# Shaping a Minibinder Interface with a DUF4345 Protein

The target is a DUF4345 domain-containing protein from Actinomycetes. Its binding site is a mostly helical, largely hydrophobic surface that also takes in a loop and several arginines.

Target sequence: MAESDSSRRGLQRTLAMLAVIPMASAIGEIVRGPQGVPGGSPDVAPTVDSSLRYANVFKFAVAAAMWPQLGRVEQSPVVTFALSTIFVGGLARLRSWRQRGRPHPITVAAIALETFGVAGLLAWQKSLASSSTPPQT

The binder is a 79-residue miniprotein with three helices, of which helix 2 supplies most of the interface.

Starting binder sequence: SIPLSLILINIPILLEQLKKSKKKKKKTGDGKDKKKLENEIDLAQDIIIDQAPALLFFASLDGEGDVAVEVVDVVLDQV

Computed backbone of the complex, before any changes:
């Protein structure tokens, strides 16, 4: 009980803190457009500018949808879906790296987080679910 | 779902702009103008790739995760 509660609170804090990154990034890119992107340039076609801001609303929404679920972090399918889809997103970025070459260094760091870091977070969530969930009957 | 439909609308728009920008880059001589087009193309590609997690997330909430993975794979081949 006490060990599960401490680990559960650790995961809750980690996810809450990590969720701030995409939420803040999304707000910055919505407000500043292409200038808010690392290494970005404001001199892009209006369609690209508009699509960037639009896309960042959905980045914010994913993080925001996960936030209310942190109270039951190990039991929430929303948290599991968010982490799993971020992992797949990391794999998609790796595929892009193989096809188009090395991305910006900040993006390289994000790929590492989205793959190795998220895999670790999923394992952490699963460990808590196995420890704290009674048999279902 | 409304969020999934909205993402699926944005992706074709951005793919079309990406193709237009690539064609313009081929017609543009070396210099600042070509480099600006290269930066625009890189950003458009990055936006499409970053939509993949959102697409999968909202599709998973609707129970359509398998279809979404296939759509993401096809979209990334277009990039």
């Amino acid at each position: 009980m006490a060990e599960s509660d401490s680990s559960r609170r650790g995961l809750q804090r980690t996810l809450a803190m990590l969720a701030v990154i995409p939420m803040a990034s999304a707000i910055g890119e919505i407000v500043r457009g292409p200038q808010g992107v690392p290494g970005g340039s404001p001199d892009v076609a209006p369609t690209v500018d508009s699509s960037l801001r639009y896309a960042n609303v959905f980045k914010f929404a994913v993080a925001a949808a996960m936030w209310p679920q942190l109270g039951r972090v190990e039991q929430s399918p929303v948290v599991t879906f968010a982490l799993s889809t971020i992992f797949v997103g990391g794999l998609a970025r790796l595929r892009s790296w193989r096809q188009r070459g090395r991305p910006h260094p900040i993006t390289v760091a994000a790929i590492a987080l989205e793959t190795f870091g998220v895999a670790g977070l999923l394992a952490w969530q699963k460990s808590l679910a196995s420890s704290s969930t009674p048999p279902q009957t | 779902s409304i969020p999934l439909s909205l993402i699926l609308i944005n992706i074709p728009i951005l793919l079309e702009q990406l193709k237009k920008s690539k064609k313009k880059k081929k017609k543009t001589g070396d210099g600042k103008d070509k480099k600006k087009l290269e930066n625009e193309i890189d950003l458009a590609q990055d936006i499409i790739i970053d939509q993949a997690p959102a697409l999968l997330f909202f599709a998973s909430l609707d129970g359509e995760g398998d279809v979404a993975v296939e759509v993401v794979d096809v979209v990334l081949d277009q990039v």

All structures and outcomes here are computed, and none is measured in an experiment. Each mutant is built from and compared with the reference, the best design so far, and its substitutions carry forward only if it becomes the new reference. Substitutions are always in the binder, and target residues are identified as such.

## Charged edges and the hydrophobic center

The first mutant combines Q17E and D73V, and the predicted effect is strongly negative. In the reference, Q17 on helix 1 rests against target T47, while D73 on helix 3 forms a salt bridge with target R95. The mutant adds a charge at one site and removes one at the other, but it has no reliable placement on the target, and neither substitution can be singled out.

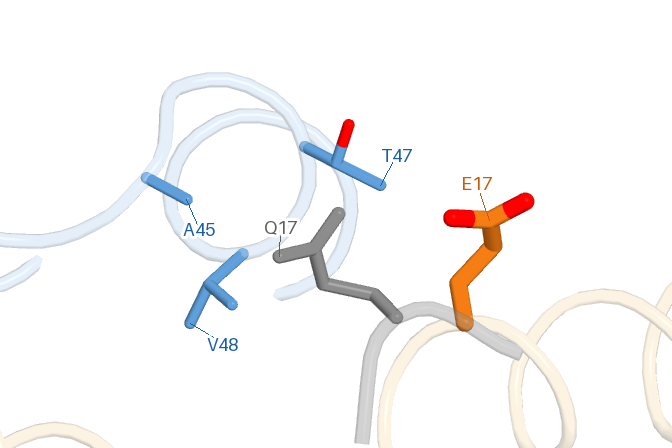
Q17E overlaid on the reference pose near target A45, T47 and V48, with the old side chain gray, the new one orange and target residues blue. Dashes in these pictures mark polar contacts in a single prediction; the discussion ignores those that don't recur across predictions.

With I49D and F57M, both on helix 2, the modelled interaction gets weaker. I49 lies against target A92 and R93, and F57 occupies a patch formed by target V62, A65, V78, F81, A82 and T85. The new contacts are uncertain, but aspartate offers less nonpolar surface than isoleucine, and a flexible methionine may fill the patch less well than an aromatic ring.

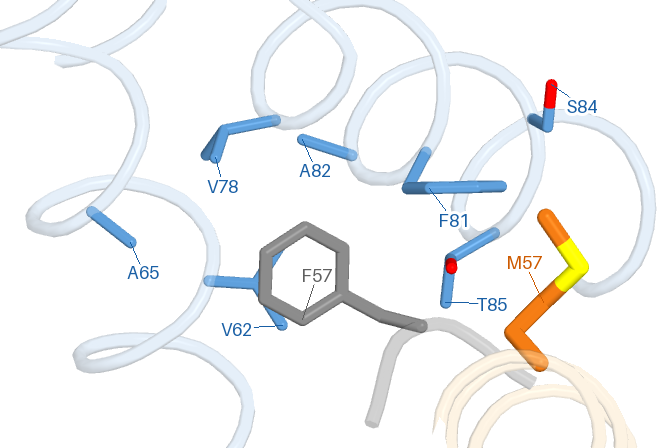
F57M among target V62, A65, V78, F81, A82 and T85.

The pair K36R and D73R is predicted to be helpful, and this mutant becomes the reference. On helix 2, R36 still lies against target D43, though without the lysine's salt bridge. R73 gives up the bridge to target R95 and finds no lasting partner. Elsewhere, binder D42 gains a backbone hydrogen bond to target R100, and binder L76 leaves target A92. The two lost salt bridges are evidently dispensable in this combination.

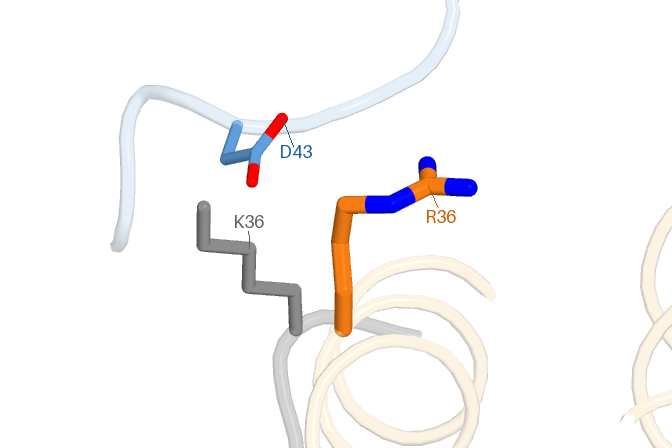
K36R beside target D43.

E16Q and A54N together increase predicted affinity, and both enter the reference. Position 16 on helix 1 makes no persistent target contact in either form. On helix 2, A54 only grazes target F58 and V62, whereas N54 packs against that phenylalanine and hydrogen-bonds to the backbone of target A55. Binder L14 and I47 also gain contact with target V48, and I47 with target S51. The asparagine is the likelier contributor, although it is not tested alone.

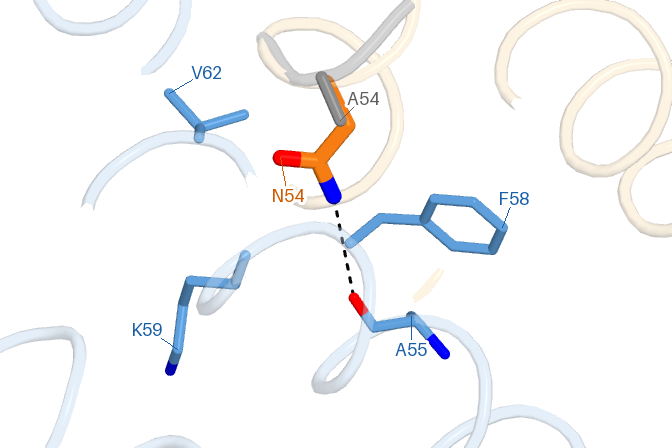
A54N with target A55, F58, K59 and V62.

## The faces of helices 1 and 2

P3V with R36S is predicted to be very harmful. P3, near the start of helix 1, touches target F58, and R36 meets the target loop at D43. No dependable complex emerges. Serine may be too short to replace arginine, and losing proline may alter the end of the helix.

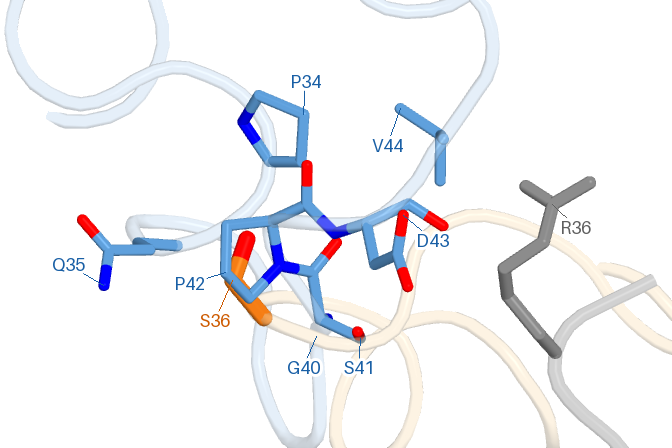
R36S overlaid on the reference pose near target S41, P42, D43 and V44.

For S60N and V79L, the predicted effect is negative. On helix 2, N60 touches target F81 just as serine does, and the terminal residue 79 has no regular partner before or after. Binder L6 gains packing against target Y54, but binder N10 loses its hydrogen bond to target S51 and binder L56 leaves target T85. Any cost may therefore be indirect.

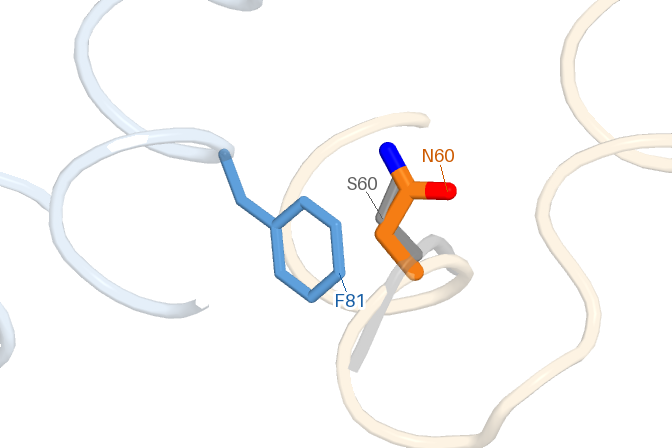
S60N beside target F81.

When Q17I and I47P are introduced, predicted affinity decreases sharply. Q17 contacts target T47, and I47, within helix 2, nestles against target V48, S51 and L52. The mutant cannot be placed with confidence. Proline lacks a backbone amide hydrogen and could distort this stretch of helix, although Q17I may contribute too.

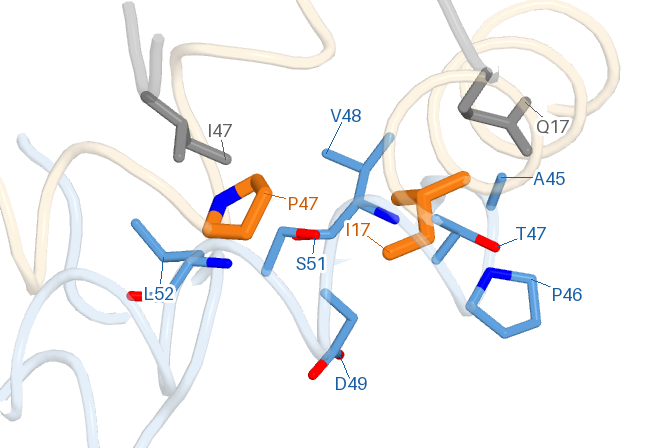
I47P and Q17I overlaid on the reference pose near target T47, V48, S51 and L52.

The combination of D50G and D77T weakens the modelled interaction. D50 on helix 2 and D77 on helix 3 form salt bridges with target R93 and R95, respectively, and neither replacement keeps a stable contact. Lost charge pairing is a plausible cause, and glycine may also loosen the helix.

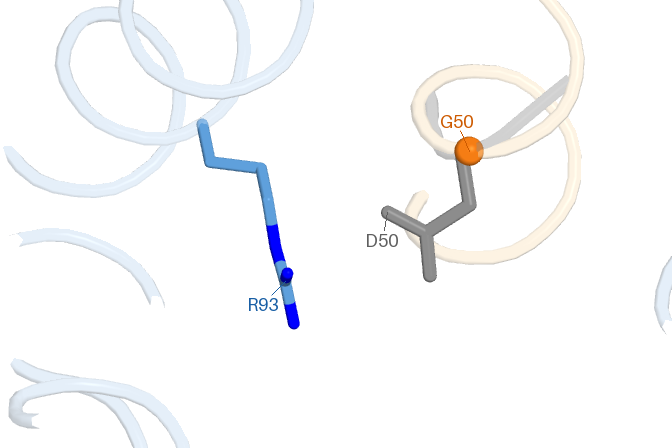
D50G beside target R93.

The single substitution L4E has a strongly negative predicted effect. L4, on helix 1, has no steady partner on the target, and the mutant has no trustworthy pose, so contacts do not explain the result. The leucine may instead support the binder's own fold.

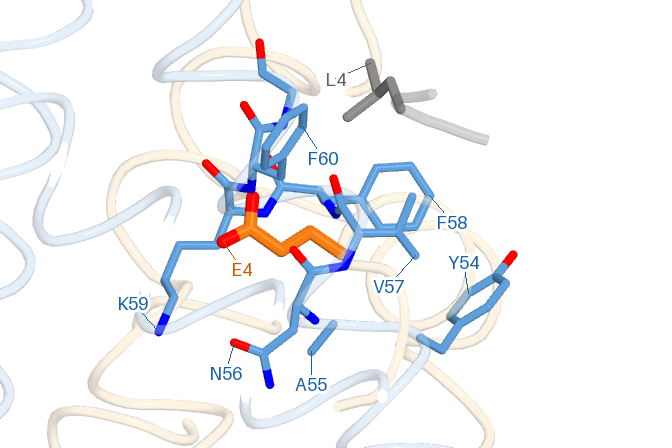
L4E overlaid on the reference pose near target Y54, V57, F58 and A61.

With L14R and Q45R, the modelled interaction gets much weaker. L14 on helix 1 sits against target V48 and S51, while Q45 on helix 2 touches and hydrogen-bonds to target R100. The new contacts are unresolved, but one arginine would bring charge to a largely nonpolar contact, and the other could repel target R100.

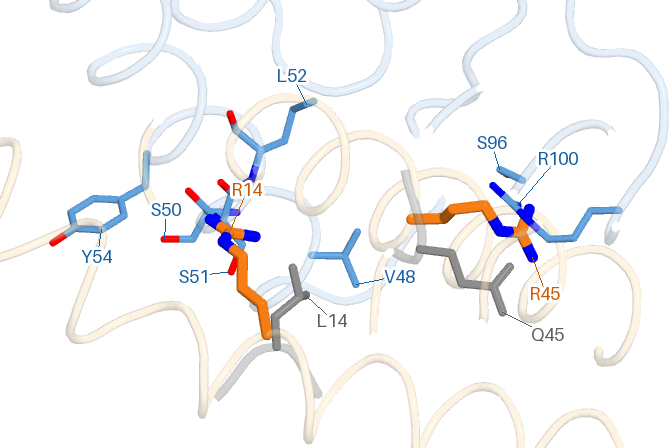
L14R and Q45R overlaid on the reference pose near target V48, S51 and R100.

## The target loop and neighboring helical surface

R36K and N54S are predicted to be very harmful together. In the reference, R36 meets target D43, and N54 engages target A55 and F58. The mutant has no convincing bound arrangement. Serine may not reach the backbone as asparagine does, but this pair cannot separate that loss from the change at 36.

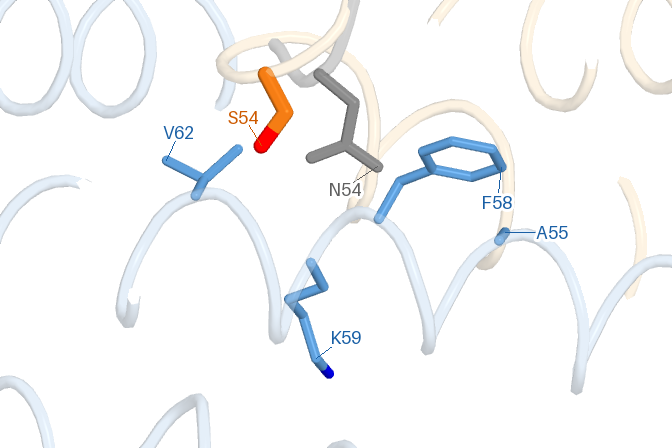
N54S overlaid on the reference pose near target A55, F58, K59 and V62.

N10Y with L61K greatly decreases predicted affinity. N10 on helix 1 hydrogen-bonds to target S51 and leans on target Y54, while L61 on helix 2 contacts target F81. With no reliable pose, one can only infer that tyrosine may crowd its site or that lysine may be a poor partner for the nonpolar patch.

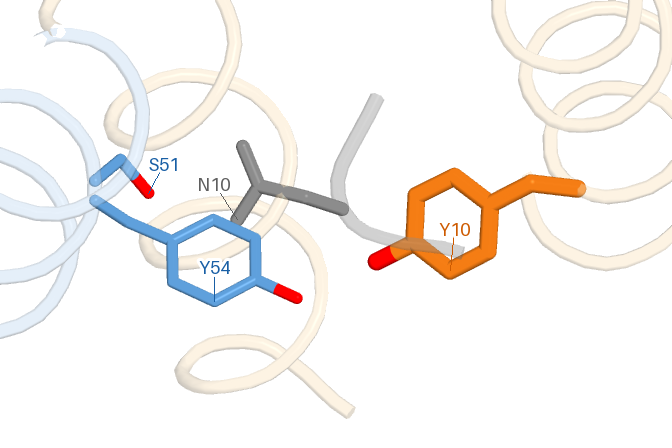
N10Y overlaid on the reference pose beside target S51 and Y54.

For R36K alone, the predicted effect is strongly negative. Arginine lies against target D43, whereas the lysine mutant cannot be positioned reliably. Both are positive, so arginine's reach or flat guanidinium group may matter. This substitution could account for the earlier result with N54S by itself. The starting design does adopt a pose with K36, however, so the dependence seems to vary with the surrounding sequence.

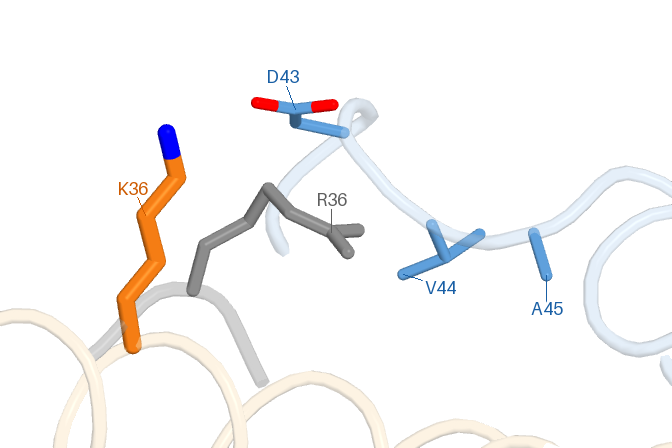
R36K overlaid on the reference pose near target D43, V44 and A45.

R36Q and I47M make the modelled interaction much weaker. They alter the contact with target D43 and the packing against target V48, S51 and L52, and no clear pose remains. Given the sensitivity of position 36, this says little about methionine at 47.

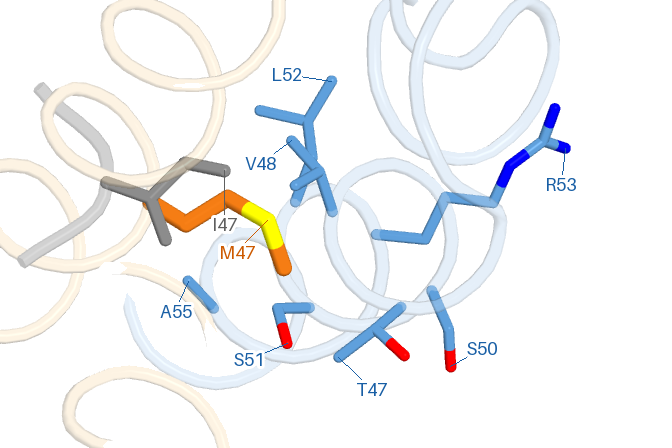
I47M overlaid on the reference pose near target V48, S51 and L52.

The mutant carrying R36P and Q51Y shows a large decrease in predicted affinity. R36 contacts target D43, and Q51, further along helix 2, touches target A55. The replacements' contacts are unknown. Exchanging arginine for a helix-disrupting proline may suffice, whether or not the bulky tyrosine fits.

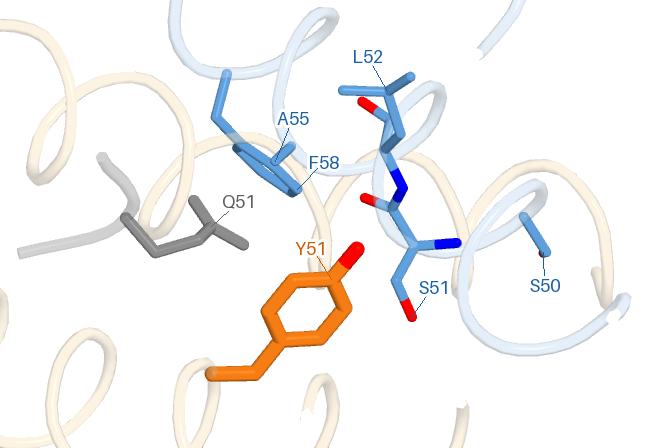
Q51Y overlaid on the reference pose near target S51, L52, A55 and F58.

## The periphery and the target's arginine patch

V74A with V79L has a positive predicted effect and gives a new reference. Neither position 74 on helix 3 nor position 79 holds a target contact, before or after. Binder L6 gains packing against target Y54, while the hydrogen bond from binder N10 to target S51 and a backbone hydrogen bond between binder L76 and target R95 disappear. These shifts do not readily explain the gain, but they show that the N10 bond is not essential.

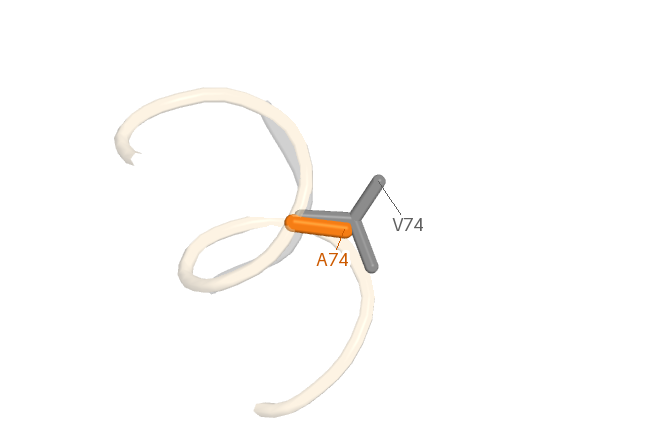
V74A, with no target residue close enough to be drawn.

I49E and S60N are predicted to be harmful as a pair. E49 trades isoleucine's packing against target A92 and R93 for a hydrogen bond to target S96 and a salt bridge with target R100, while N60 stays against target F81. Among other shifts, binder N10 regains its bond to target S51, and binder D42 loses its backbone bond to target R100. The new polar contacts may not repay the lost packing, although S60N, now present in two weaker mutants, may share the blame.

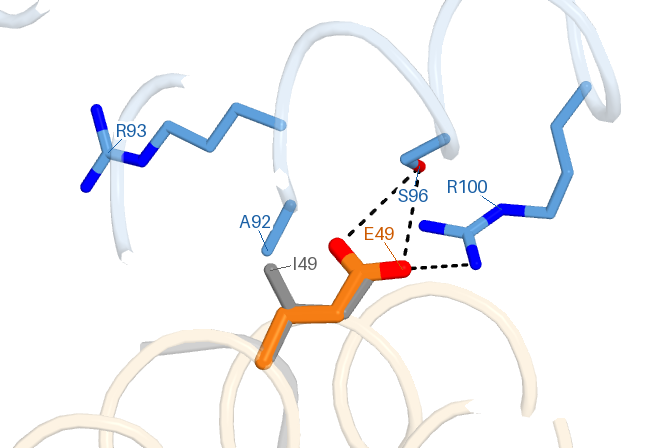
I49E with target A92, R93, S96 and R100.

With L43K and Q45D on helix 2, predicted affinity decreases steeply. L43 fits among target P34, V37, V44 and V48, and Q45 hydrogen-bonds to target R100. The mutant's placement is uncertain. Aspartate could in principle pair with the arginine, which makes a charged lysine in the hydrophobic cluster the more likely problem.

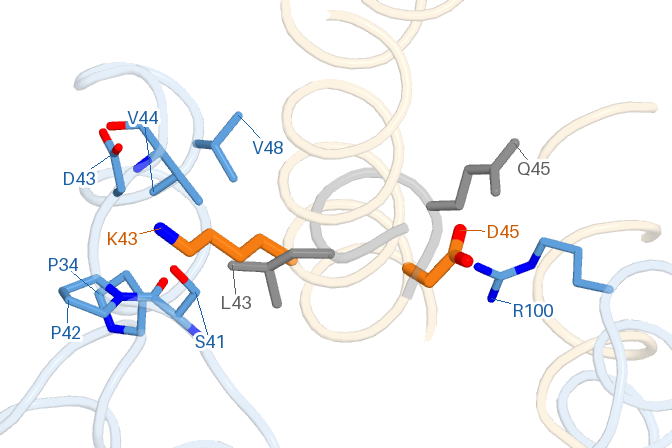
L43K and Q45D overlaid on the reference pose near target P34, V44, V48 and R100.

D62A, on helix 2, makes the modelled interaction stronger and is retained. Neither side chain has a lasting contact with the target, so contacts offer no explanation. Alanine favors helices more than aspartate does and may steady the segment bearing binder F57 and L61.

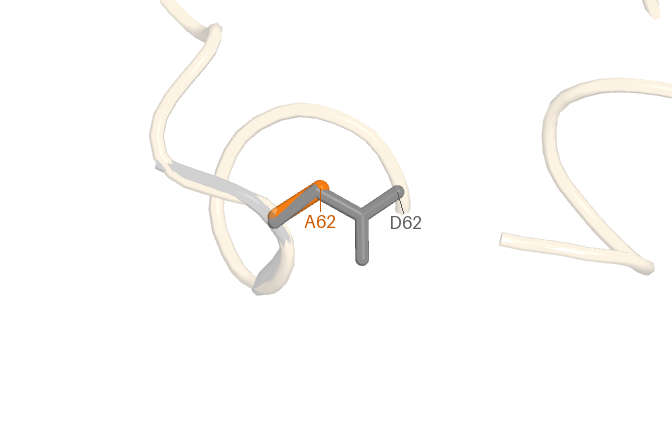
D62A, with no target residue close enough to be drawn.

## The interface as a whole

The best design carries E16Q, K36R, A54N, D62A, D73R, V74A and V79L. Its interface is confidently modelled, and its predicted interaction is much stronger than that of the starting design.

Final binder sequence: SIPLSLILINIPILLQQLKKSKKKKKKTGDGKDKKRLENEIDLAQDIIIDQAPNLLFFASLAGEGDVAVEVVRAVLDQL

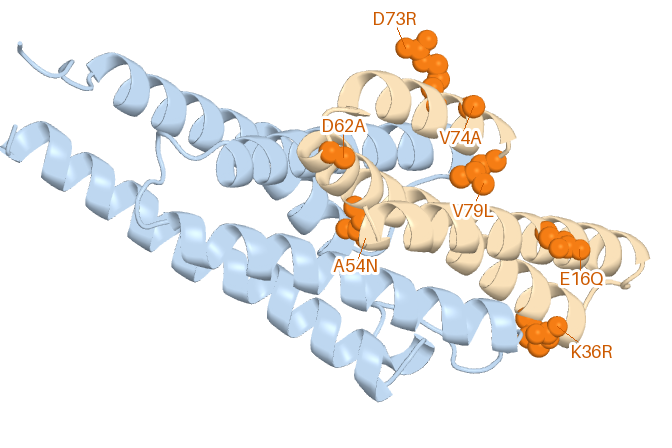
The final complex, with the target pale blue, the binder pale orange and side chains that differ from the start as orange spheres.

The predictions favor a hydrophobic face on helix 2: L43 and I47 around target V48, I49 against target A92, and aromatic F57, flanked by L56 and L61, on the patch around target F81 and T85. On helix 1, P3, L6 and I7 cover target F58, and L14 meets target V48. Most of these preferences rest on modelled contacts and paired substitutions.

Among polar positions, the clearest preference is for arginine at 36, which in the final model hydrogen-bonds to the backbone of target D43. The models also favor asparagine at 54 to reach the target backbone, D42, Q45 and D46 around target R100, and acidic side chains at 50 and 77 opposite target R93 and R95.

The predictions argue against replacing R36, even with lysine, putting charges in place of interface leucines and isoleucines, or adding prolines to helix 2. Positions without direct contacts matter as well: leucine is favored over glutamate at 4, and alanine over aspartate at 62.